# How a nanobody meets a STAS domain: questions and answers on its interface

What is the target? It is a STAS domain-containing protein from Pseudonocardiaceae, possibly one domain of a longer chain.

Target sequence: MTLYTKVEMDDDEATVTLTGYAGQEAVLTLDQLISAVALLPVRRLVFDLERLTALPSAGIRSLLMAHQTAGPGLRIEITGARGAVAETIQLSGFSGVSAPPIALVA

What is the binder? It is a nanobody, a single antibody domain that usually meets its target through three loops, CDR1, CDR2 and CDR3.

Starting sequence: QVQLVESGGGLVQAGGSLRLSCAVSGRTSSDYVAGWFRQAPGKEREFVAGIIRTVDITYVADSAKGRFTISRDNAKNSVYLQMDSLKPEDTALYYCAAIDLKKAKKISAEGSYEYWGQGTQVTVSS

Folding the sequences together gives this model.
């Protein structure tokens, strides 16, 4: 089972697409990726989870922490979460915080 | 200590190509950010391109986009800047810079980098 990542940049926006199934070892890889993409000189960074079928709770917390703690001049968004990933985000209570909303697939 | 040694500069006609190399030696983590900066006479040093080694993410400044490509060779612990379609305004002293990923801030920010080479001159004649 493998997590695939793709980074695309357009103007002042970067999109990080996460695809597939992520086990516990993917959490460390995800943390490295988040740290790296945060260095890009963009104003908007979007994590697209539409094709992500599973991610451990620790990995979801890493994405949520990045979303909530982005520095000035950078907006980090999380979009497209489905199924178990969307449920874990909802159960974390994240939707009730003052950070920008996460766009879940209805 | 980390040392950076640039090479590959020289004189080239407009429209030509050069490949700059930056050899990285000494104690580094496997996770580093490397960048190329340039300084033309009378101007401030400016970012050209950068690479984040472990995830192979690159960024090229708008002035060089489509003409310059940054790459790496992990076996030789080297970073390269391929410069195509060179213009006289590309004439500058080109510097290689690096920092451990954990210490890095923005990839394009000069102040983010801890280690610097001595520079290699690129001169583009019209």
């Amino acid at each position: 089972m493998t997590l695939y990542t793709k980074v695309e940049m357009d103007d002042d926006e970067a999109t990080v697409t996460l695809t597939g199934y992520a086990g516990q070892e993917a959490v460390l890889t995800l943390d490295q990726l988040i740290s790296a993409v945060a260095l890009l000189p963009v104003r908007r960074l979007v994590f697209d989870l539409e094709r992500l079928t599973a991610l451990p709770s620790a990995g979801i917390r890493s994405l949520l922490m990045a979303h909530q703690t982005a520095g000035p001049g950078l907006r980090i968004e999380i979009t497209g979460a489905r199924g178990a990933v969307a449920e874990t985000i909802q159960l974390s209570g994240f939707s009730g915080v003052s950070a920008p909303p996460i766009a879940l697939v209805a | 200590q980390v040392q950076l040694v640039e090479s590959g500069g020289g004189l080239v006609q407009a429209g030509g190509s050069l490949r700059l190399s930056c050899a990285v030696s000494g104690r580094t983590s496997s996770d580093y950010v490397a960048g190329w900066f340039r300084q033309a006479p009378g101007k401030e040093r400016e970012f050209v391109a950068g690479i984040i080694r472990t995830v192979d993410i690159t960024y090229v400044a708008d002035s060089a986009k489509g003409r310059f490509t940054i790459s790496r060779d992990n076996a030789k612990n080297s970073v390269y800047l391929q410069m195509d379609s060179l213009k006289p305004e590309d004439t500058a002293l080109y510097y290689c810079a690096a920092i451990d990923l954990k210490k890095a801030k923005k990839i394009s920010a000069e102040g983010s980098y801890e280690y610097w080479g001595q520079g290699t001159q690129v001169t583009v004649s019209s």

Residues are numbered sequentially along each chain shown, not by an antibody scheme.

How does the starting design sit? In the model it covers a largely greasy patch: a target helix (Q32 to L39), the loop after it (L40 to V42) and a neighbouring strand (V7 and M9). In CDR1, binder D31 hydrogen-bonds to target Q32. In CDR2, binder I52 rests on A36 and L39, I57 on L40, and Y59 on M9 and P41. In CDR3, binder A104 lies against L39. The side chain of K106 hydrogen-bonds to the target backbone at A38 and L40 while also covering L39. I107 pairs backbone to backbone with L39 and nestles against L39 and P41.

How is each outcome known? Structures and outcomes alike are computed, not measured: each effect comes from comparing how a structure prediction model rates the interface before and after the substitutions. Whether any of these designs really binds is unknown.

## 1. Positions 57, 59 and 106

Would you expect I to L at position 57, Y to N at position 59 and K to L at position 106 to destabilise the binder–target complex?

Yes, the complex is predicted to be strongly destabilised, so the parent sequence stays as it is. The model offers no trustworthy placement for the new side chains. Before the change, I57 covers target L40, Y59 covers M9 and P41, and K106 hydrogen-bonds to the backbone of A38 and L40. Leucine cannot make those hydrogen bonds, which may be part of the cost, though the three substitutions cannot be separated.

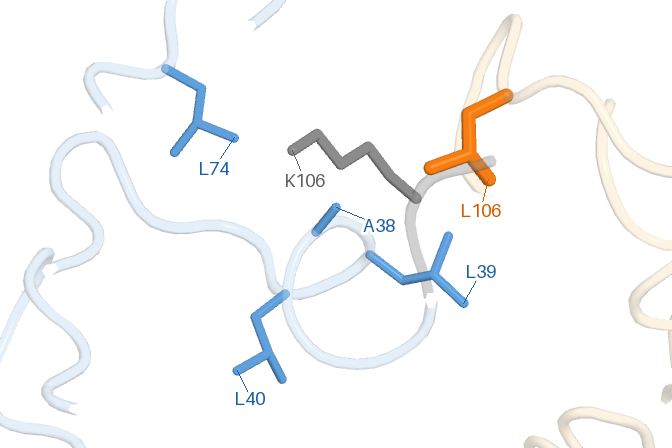
K to L at position 106, laid onto the earlier design's pose, with target A38, L39, L40 and L74; the old side chain is gray, the new one orange and the target residues blue. These views use one predicted model apiece and draw its polar contacts as dashes; a bond that most other predictions lack is treated as absent in the text.

## 2. Positions 52, 59 and 101

Would you kindly tell me whether the variant with I to M at position 52, Y to W at position 59 and L to I at position 101 is a gain or a loss for predicted binding?

Seemingly a loss, and a large one; the parent sequence is kept. In that parent, I52 rests on target A36 and L39, Y59 covers M9 and P41, and L101 in CDR3 only grazes A36 and L39. The variant's own contacts cannot be read with confidence. Tryptophan is bulkier than tyrosine, so crowding at position 59 is one possible reason.

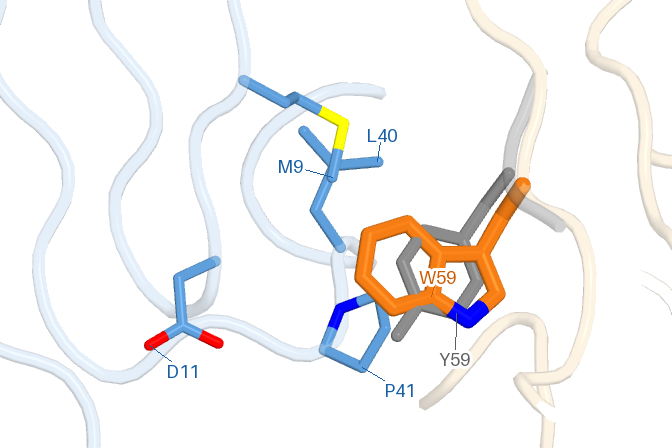
Y to W at position 59, with target M9, D11, L40 and P41.

## 3. Positions 57, 103 and 108

Is the variant with I to L at position 57, K to G at position 103 and S to G at position 108 predicted to bind less well than the parent sequence?

Yes, less well by a plain margin, and the parent sequence carries on. I57 sits on target L40, but the two CDR3 residues do little: K103 has no steady contact and S108 only brushes P41. Glycine strips away both side chains, yet they had little contact to lose. The contacts therefore don't explain this result, and the model isn't sure where the variant sits.

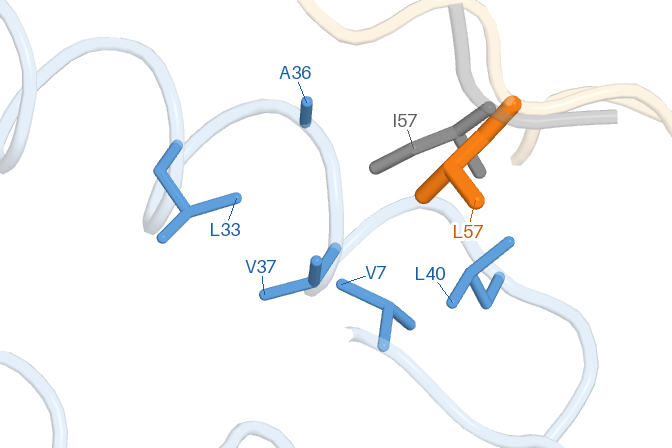
I to L at position 57, with target V7, L33, A36, V37 and L40.

## 4. Positions 31, 55 and 107

Would you expect D to Q at position 31, V to L at position 55 and I to T at position 107 to destabilise the complex?

Yes, strong destabilisation is predicted, and the parent sequence is unchanged. Here D31 hydrogen-bonds to target Q32, V55 in CDR2 lightly meets A36, and I107 both pairs with the L39 backbone and covers L39 and P41. None of the replacement contacts is reliable. Threonine is smaller and more polar than isoleucine, so weaker cover over L39 and P41 is a plausible contributor.

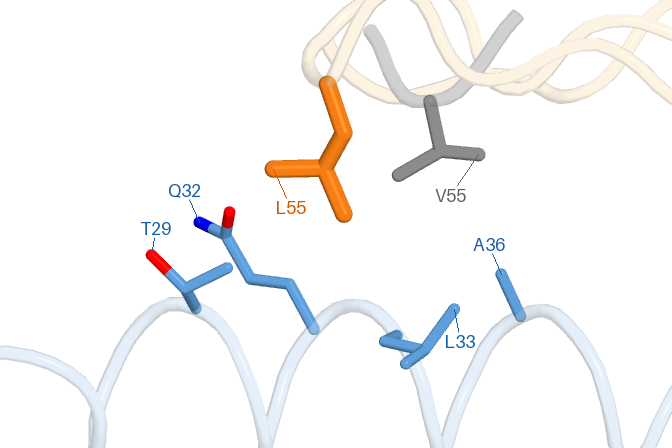
V to L at position 55, with target T29, Q32, L33 and A36.

## 5. Positions 33, 54 and 107

Would you kindly say whether V to W at position 33, T to F at position 54 and I to G at position 107 make a gain or a loss for predicted binding?

Seemingly a loss, again a large one, so the parent sequence remains. V33 in CDR1 has slight contact with target L39, and T54 in CDR2 has slight contact with Q32. I107 does far more, through its backbone pairing with L39 and its side chain on L39 and P41. Glycine has no side chain to supply that greasy cover, which probably hurts, but two bulky aromatics arrive at the same time. The variant's pose is too uncertain to show more.

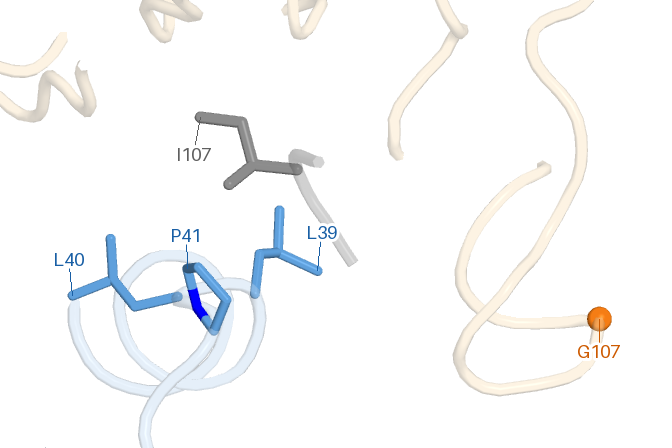
I to G at position 107, laid onto the earlier design's pose, with target L39, L40 and P41.

## 6. Positions 57 and 105

Is the variant with I to L at position 57 and K to T at position 105 predicted to bind less well than the parent sequence?

Yes, much less well, and the parent sequence holds. I57 covers target L40, while K105 in CDR3 makes only marginal contact with L39. Leucine is as greasy as isoleucine and about the same size, and threonine removes a positive charge that was doing little visible work. Nothing in the contacts accounts for so large a predicted loss, and the new arrangement is unresolved.

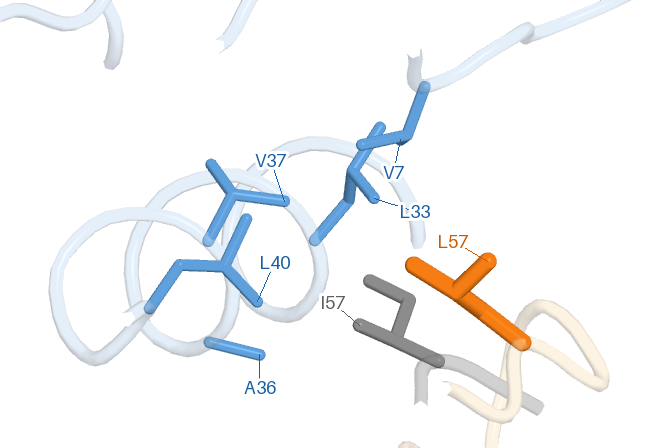
I to L at position 57, with target V7, L33, A36, V37 and L40.

## 7. Positions 31, 52 and 105

Would you expect D to W at position 31, I to L at position 52 and K to Q at position 105 to destabilise the complex?

Yes, plain destabilisation is predicted, and the parent sequence goes on unaltered. D31 hydrogen-bonds to target Q32, I52 rests on A36 and L39, and K105 scarcely meets L39. Tryptophan replaces a small charged side chain with a large aromatic one, so losing the link to Q32 may matter. With no dependable pose for the variant, the blame cannot be divided.

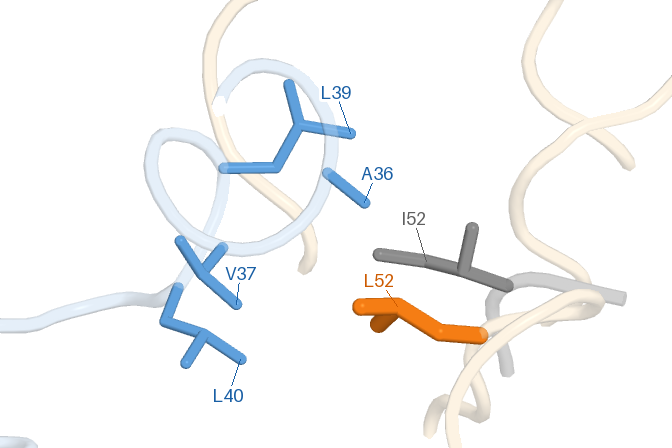
I to L at position 52, with target A36, V37, L39 and L40.

## 8. Positions 57 and 108

Would you kindly tell me whether I to L at position 57 with S to D at position 108 is a gain or a loss for predicted binding?

Seemingly a gain, of plain size, and this variant becomes the parent sequence. I57 touched only target L40; L57 now reaches V7, A36, V37 and L40. S108 barely met P41, whereas D108 rests against it, and V55 gains contact with Q32. Greasy leucine suits this greasy pocket, but the same substitution sat in three losing sets, so it isn't enough in every context. The pair shares the credit.

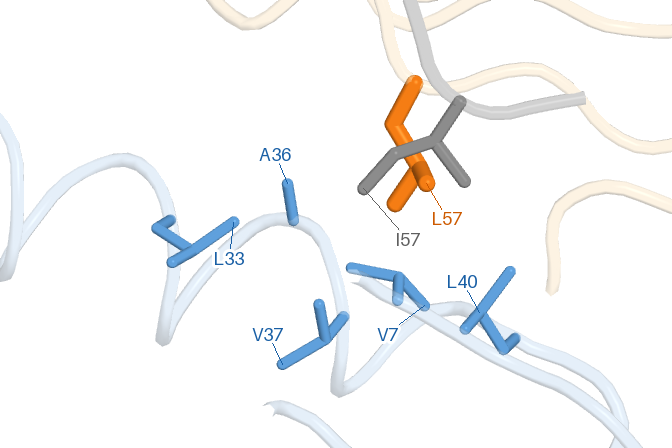
I to L at position 57, with target V7, L33, A36, V37 and L40.

## 9. Positions 31, 59 and 107

Is the variant with D to T at position 31, Y to F at position 59 and I to T at position 107 predicted to bind less well than the parent sequence?

Yes, much less well, so the parent sequence from trial 8 stands. In it, D31 has only faint contact with target Q32, Y59 covers M9 and P41, and I107 keeps its backbone pairing with L39. The model cannot place the replacements securely. Phenylalanine keeps tyrosine's ring but drops its polar hydroxyl, which may count against it; threonine at position 107 is an equally open suspect.

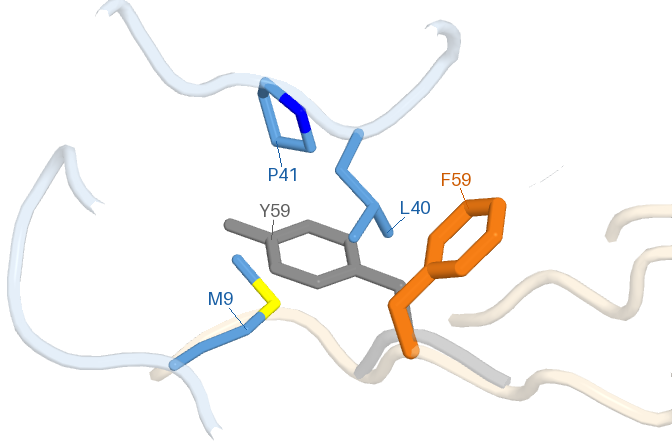
Y to F at position 59, laid onto the earlier design's pose, with target M9, L40 and P41.

## 10. Positions 28 and 54

Would you expect T to I at position 28 and T to I at position 54 to destabilise the complex?

No, predicted stability stays about the same, and the parent sequence is retained. Position 28 in CDR1 has no steady contact before or after. At position 54, isoleucine settles on target Q32, where threonine had no steady contact, and I107 gains P41. In exchange, V55 leaves Q32 and L57 leaves A36. These gains and losses may roughly cancel.

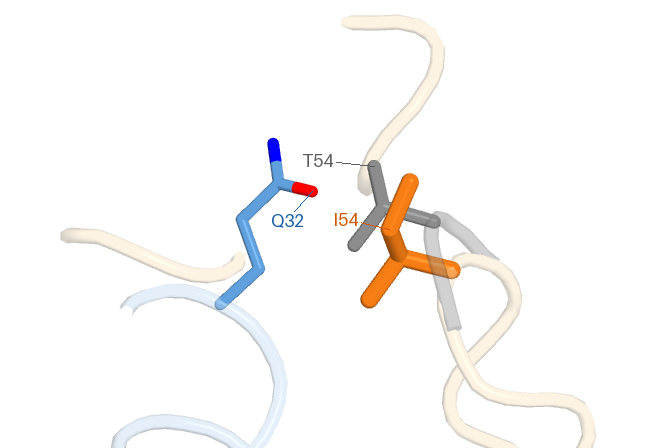
T to I at position 54, with target Q32.

## 11. Positions 31, 57 and 106

Would you kindly say whether D to L at position 31, L to Y at position 57 and K to H at position 106 make a gain or a loss for predicted binding?

Seemingly a loss, and a large one; the parent sequence is kept. It has L57 among target V7, A36, V37 and L40, K106 hydrogen-bonded to the backbone of A38 and L40, and D31 just grazing Q32. Tyrosine is larger and more polar than leucine, so it may suit the greasy pocket poorly. No firm contacts emerge for the variant, and histidine could equally be at fault.

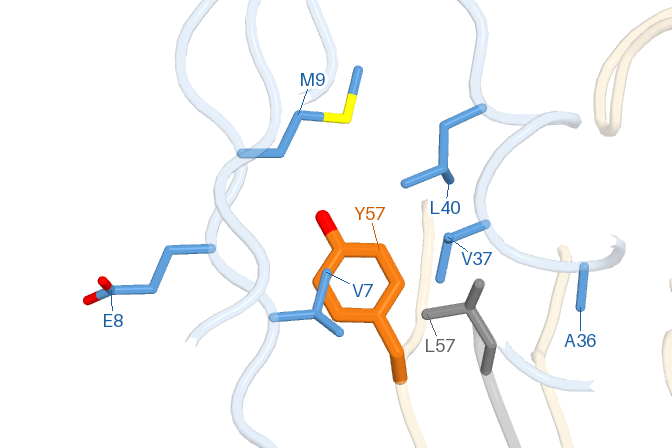
L to Y at position 57, with target V7, E8, M9, A36, V37 and L40.

## 12. Positions 52, 57 and 106

Is the variant with I to Q at position 52, L to W at position 57 and K to M at position 106 predicted to bind less well than the parent sequence?

Yes, much less well, and the parent sequence stays in place. I52 rests on target A36 and L39, L57 fills the pocket of V7, A36, V37 and L40, and K106 holds the backbone of A38 and L40. Methionine might still cover L39, but it has neither lysine's charge nor its hydrogen bonds, a likely handicap. All three positions carry contacts, and the variant's pose is too doubtful to rank them.

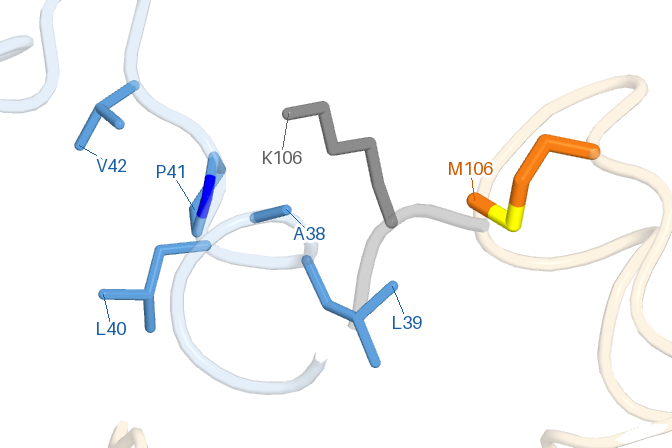
K to M at position 106, laid onto the earlier design's pose, with target A38, L39, L40, P41 and V42.

## 13. Positions 52, 57 and 104

Would you expect I to P at position 52, L to I at position 57 and A to V at position 104 to destabilise the complex?

Yes, strong destabilisation is predicted, and the parent sequence is untouched. I52 rests on target A36 and L39, L57 on V7, A36, V37 and L40, and A104 in CDR3 on L39. Position 57 merely returns to its starting residue. Valine is bulkier than alanine, so it may crowd L39, but proline arrives alongside it and the model gives no clear view of either.

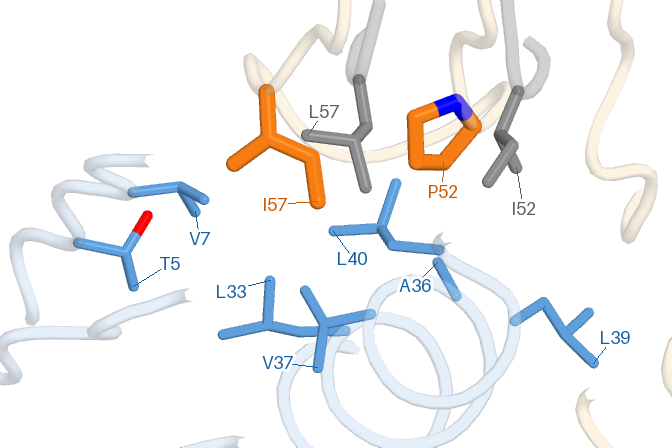
L to I at position 57 and I to P at position 52, with target T5, V7, L33, A36, V37, L39 and L40.

## 14. Positions 28, 101 and 109

Would you kindly tell me whether T to I at position 28, L to F at position 101 and A to T at position 109 make a gain or a loss for predicted binding?

Seemingly a gain, a plain one, and this variant becomes the parent sequence. L101 only skimmed target L39; F101 covers S35, A36 and L39. I107 also regains P41. Positions 28 and 109 show no steady contact before or after. Phenylalanine's larger aromatic side chain offers more greasy surface to the helix, a likely source of the gain, though no trial tests it alone.

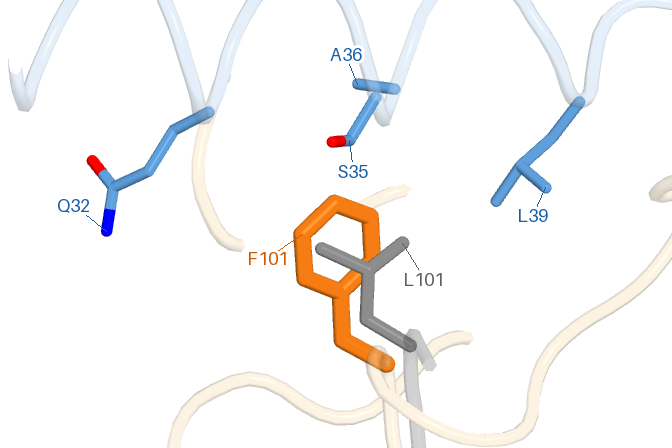
L to F at position 101, with target Q32, S35, A36 and L39.

## 15. Positions 57 and 107

Is the variant with L to F at position 57 and I to A at position 107 predicted to bind less well than the parent sequence?

Yes, much less well, so the parent sequence from trial 14 continues. There, L57 touches target V7, V37 and L40, while I107 pairs with the L39 backbone and covers L39 and P41. Alanine is much smaller than isoleucine and would leave some of that surface bare, a plausible cost. Phenylalanine at position 57 may add its own, and the variant's contacts stay unsettled.

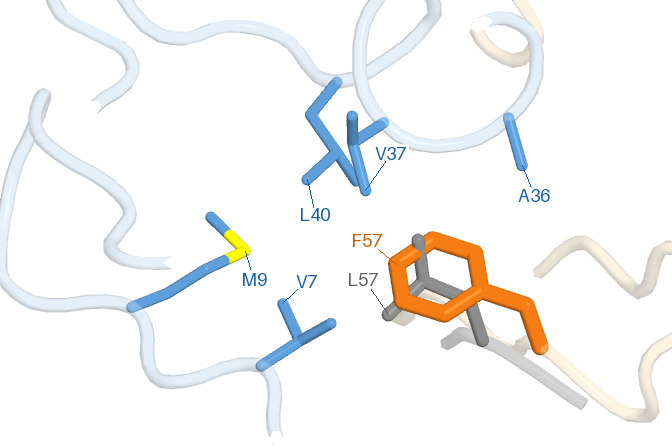
L to F at position 57, with target V7, M9, A36, V37 and L40.

## 16. Positions 59, 107 and 108

Would you expect Y to N at position 59, I to T at position 107 and D to I at position 108 to destabilise the complex?

Yes, strong destabilisation is predicted, and the parent sequence remains. Y59 covers target M9 and P41, I107 covers L39 and P41 besides its backbone pairing, and D108 rests on P41. Asparagine is small and polar with no aromatic ring, so it probably covers M9 and P41 poorly. The model's uncertainty about the new pose leaves the other two substitutions under equal suspicion.

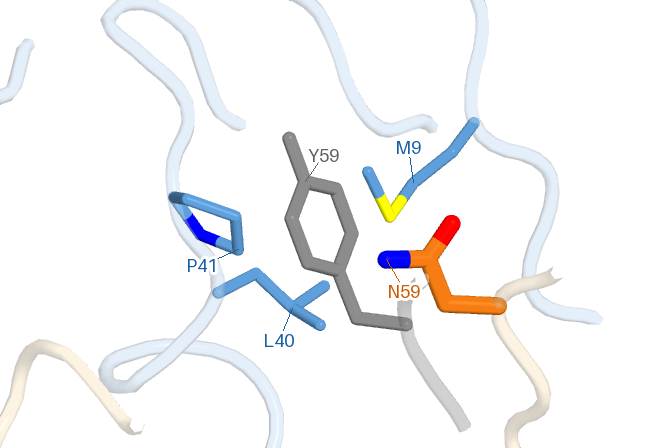
Y to N at position 59, with target M9, L40 and P41.

## 17. Positions 55, 57 and 106

Would you kindly say whether V to D at position 55, L to Y at position 57 and K to I at position 106 make a gain or a loss for predicted binding?

Seemingly a loss, once more large, and the parent sequence is kept. V55 now rests on target L33 and A36, L57 on V7, V37 and L40, and K106 hydrogen-bonds to the backbone of A38 and L40. Aspartate would bring a negative charge to greasy L33 and A36, a likely mismatch. The other two substitutions also alter working contacts, and no reliable pose separates them.

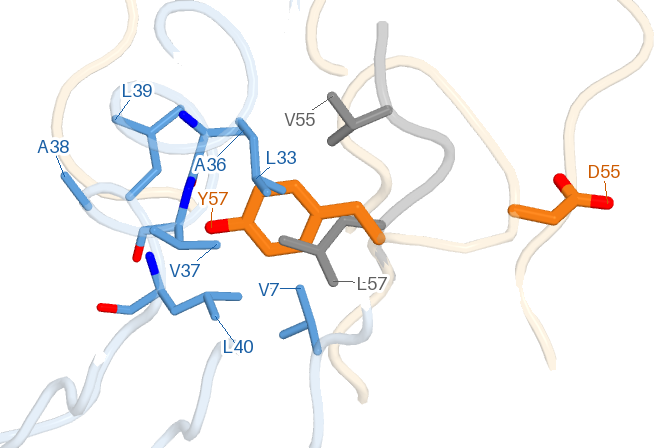
L to Y at position 57 and V to D at position 55, laid onto the earlier design's pose, with target V7, L33, A36, V37, A38, L39 and L40.

## 18. Positions 52, 54 and 114

Is the variant with I to V at position 52, T to I at position 54 and E to D at position 114 predicted to bind less well than the parent sequence?

No, it is predicted to bind better, by a plain margin, and it becomes the parent sequence. V52 keeps target A36 but gives up L39, and I107 loses P41. I54 gains Q32, where threonine had no steady contact. Position 114, in CDR3, touches nothing steadily either way. Isoleucine's larger, greasier side chain may help at position 54, yet the contacts alone don't clearly explain the gain.

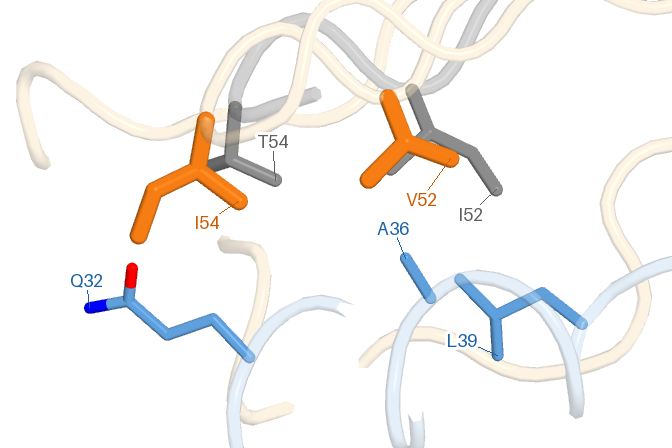
I to V at position 52 and T to I at position 54, with target Q32, A36 and L39.

## Which design comes out best?

The variant from trial 18 is the best overall, predicted to be far better than the starting design, with moderate confidence in its modelled interface.

Final sequence: QVQLVESGGGLVQAGGSLRLSCAVSGRISSDYVAGWFRQAPGKEREFVAGIVRIVDLTYVADSAKGRFTISRDNAKNSVYLQMDSLKPEDTALYYCAAIDFKKAKKIDTEGSYDYWGQGTQVTVSS

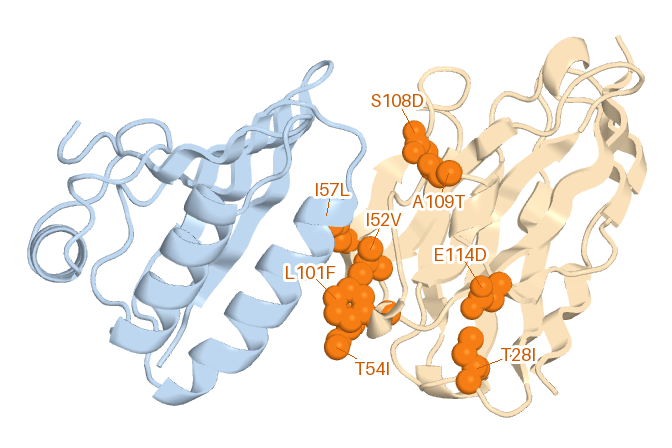
The whole final complex, with the target pale blue, the binder pale orange and the side chains that differ from the start shown as orange spheres.

## What does this target want from a binder?

The predictions favor a greasy surface laid over the helix and the loop after it, held by a few hydrogen bonds. At position 57, leucine reaches V7, A36, V37 and L40; sets containing tyrosine, tryptophan or phenylalanine there all lose. At position 52, valine appears in a winning set, while sets with methionine, leucine, glutamine or proline lose. Isoleucine at position 54 and phenylalanine at position 101 each add contact within a winning set.

Three positions are best left alone on this evidence. Lysine at position 106 combines hydrogen bonds to the backbone of A38 and L40 with cover over L39, and every set replacing it loses heavily. So does every set replacing tyrosine at position 59, which covers M9, L40 and P41, or isoleucine at position 107, which pairs with the L39 backbone and covers L39.

What should be avoided? The predictions count against sets that put a charge at position 55, extra bulk at position 104, or glycine or isoleucine at position 108, where aspartate does well beside P41. Every one of these substitutions was tried in company, so each lesson is a lead to test singly, not a settled rule.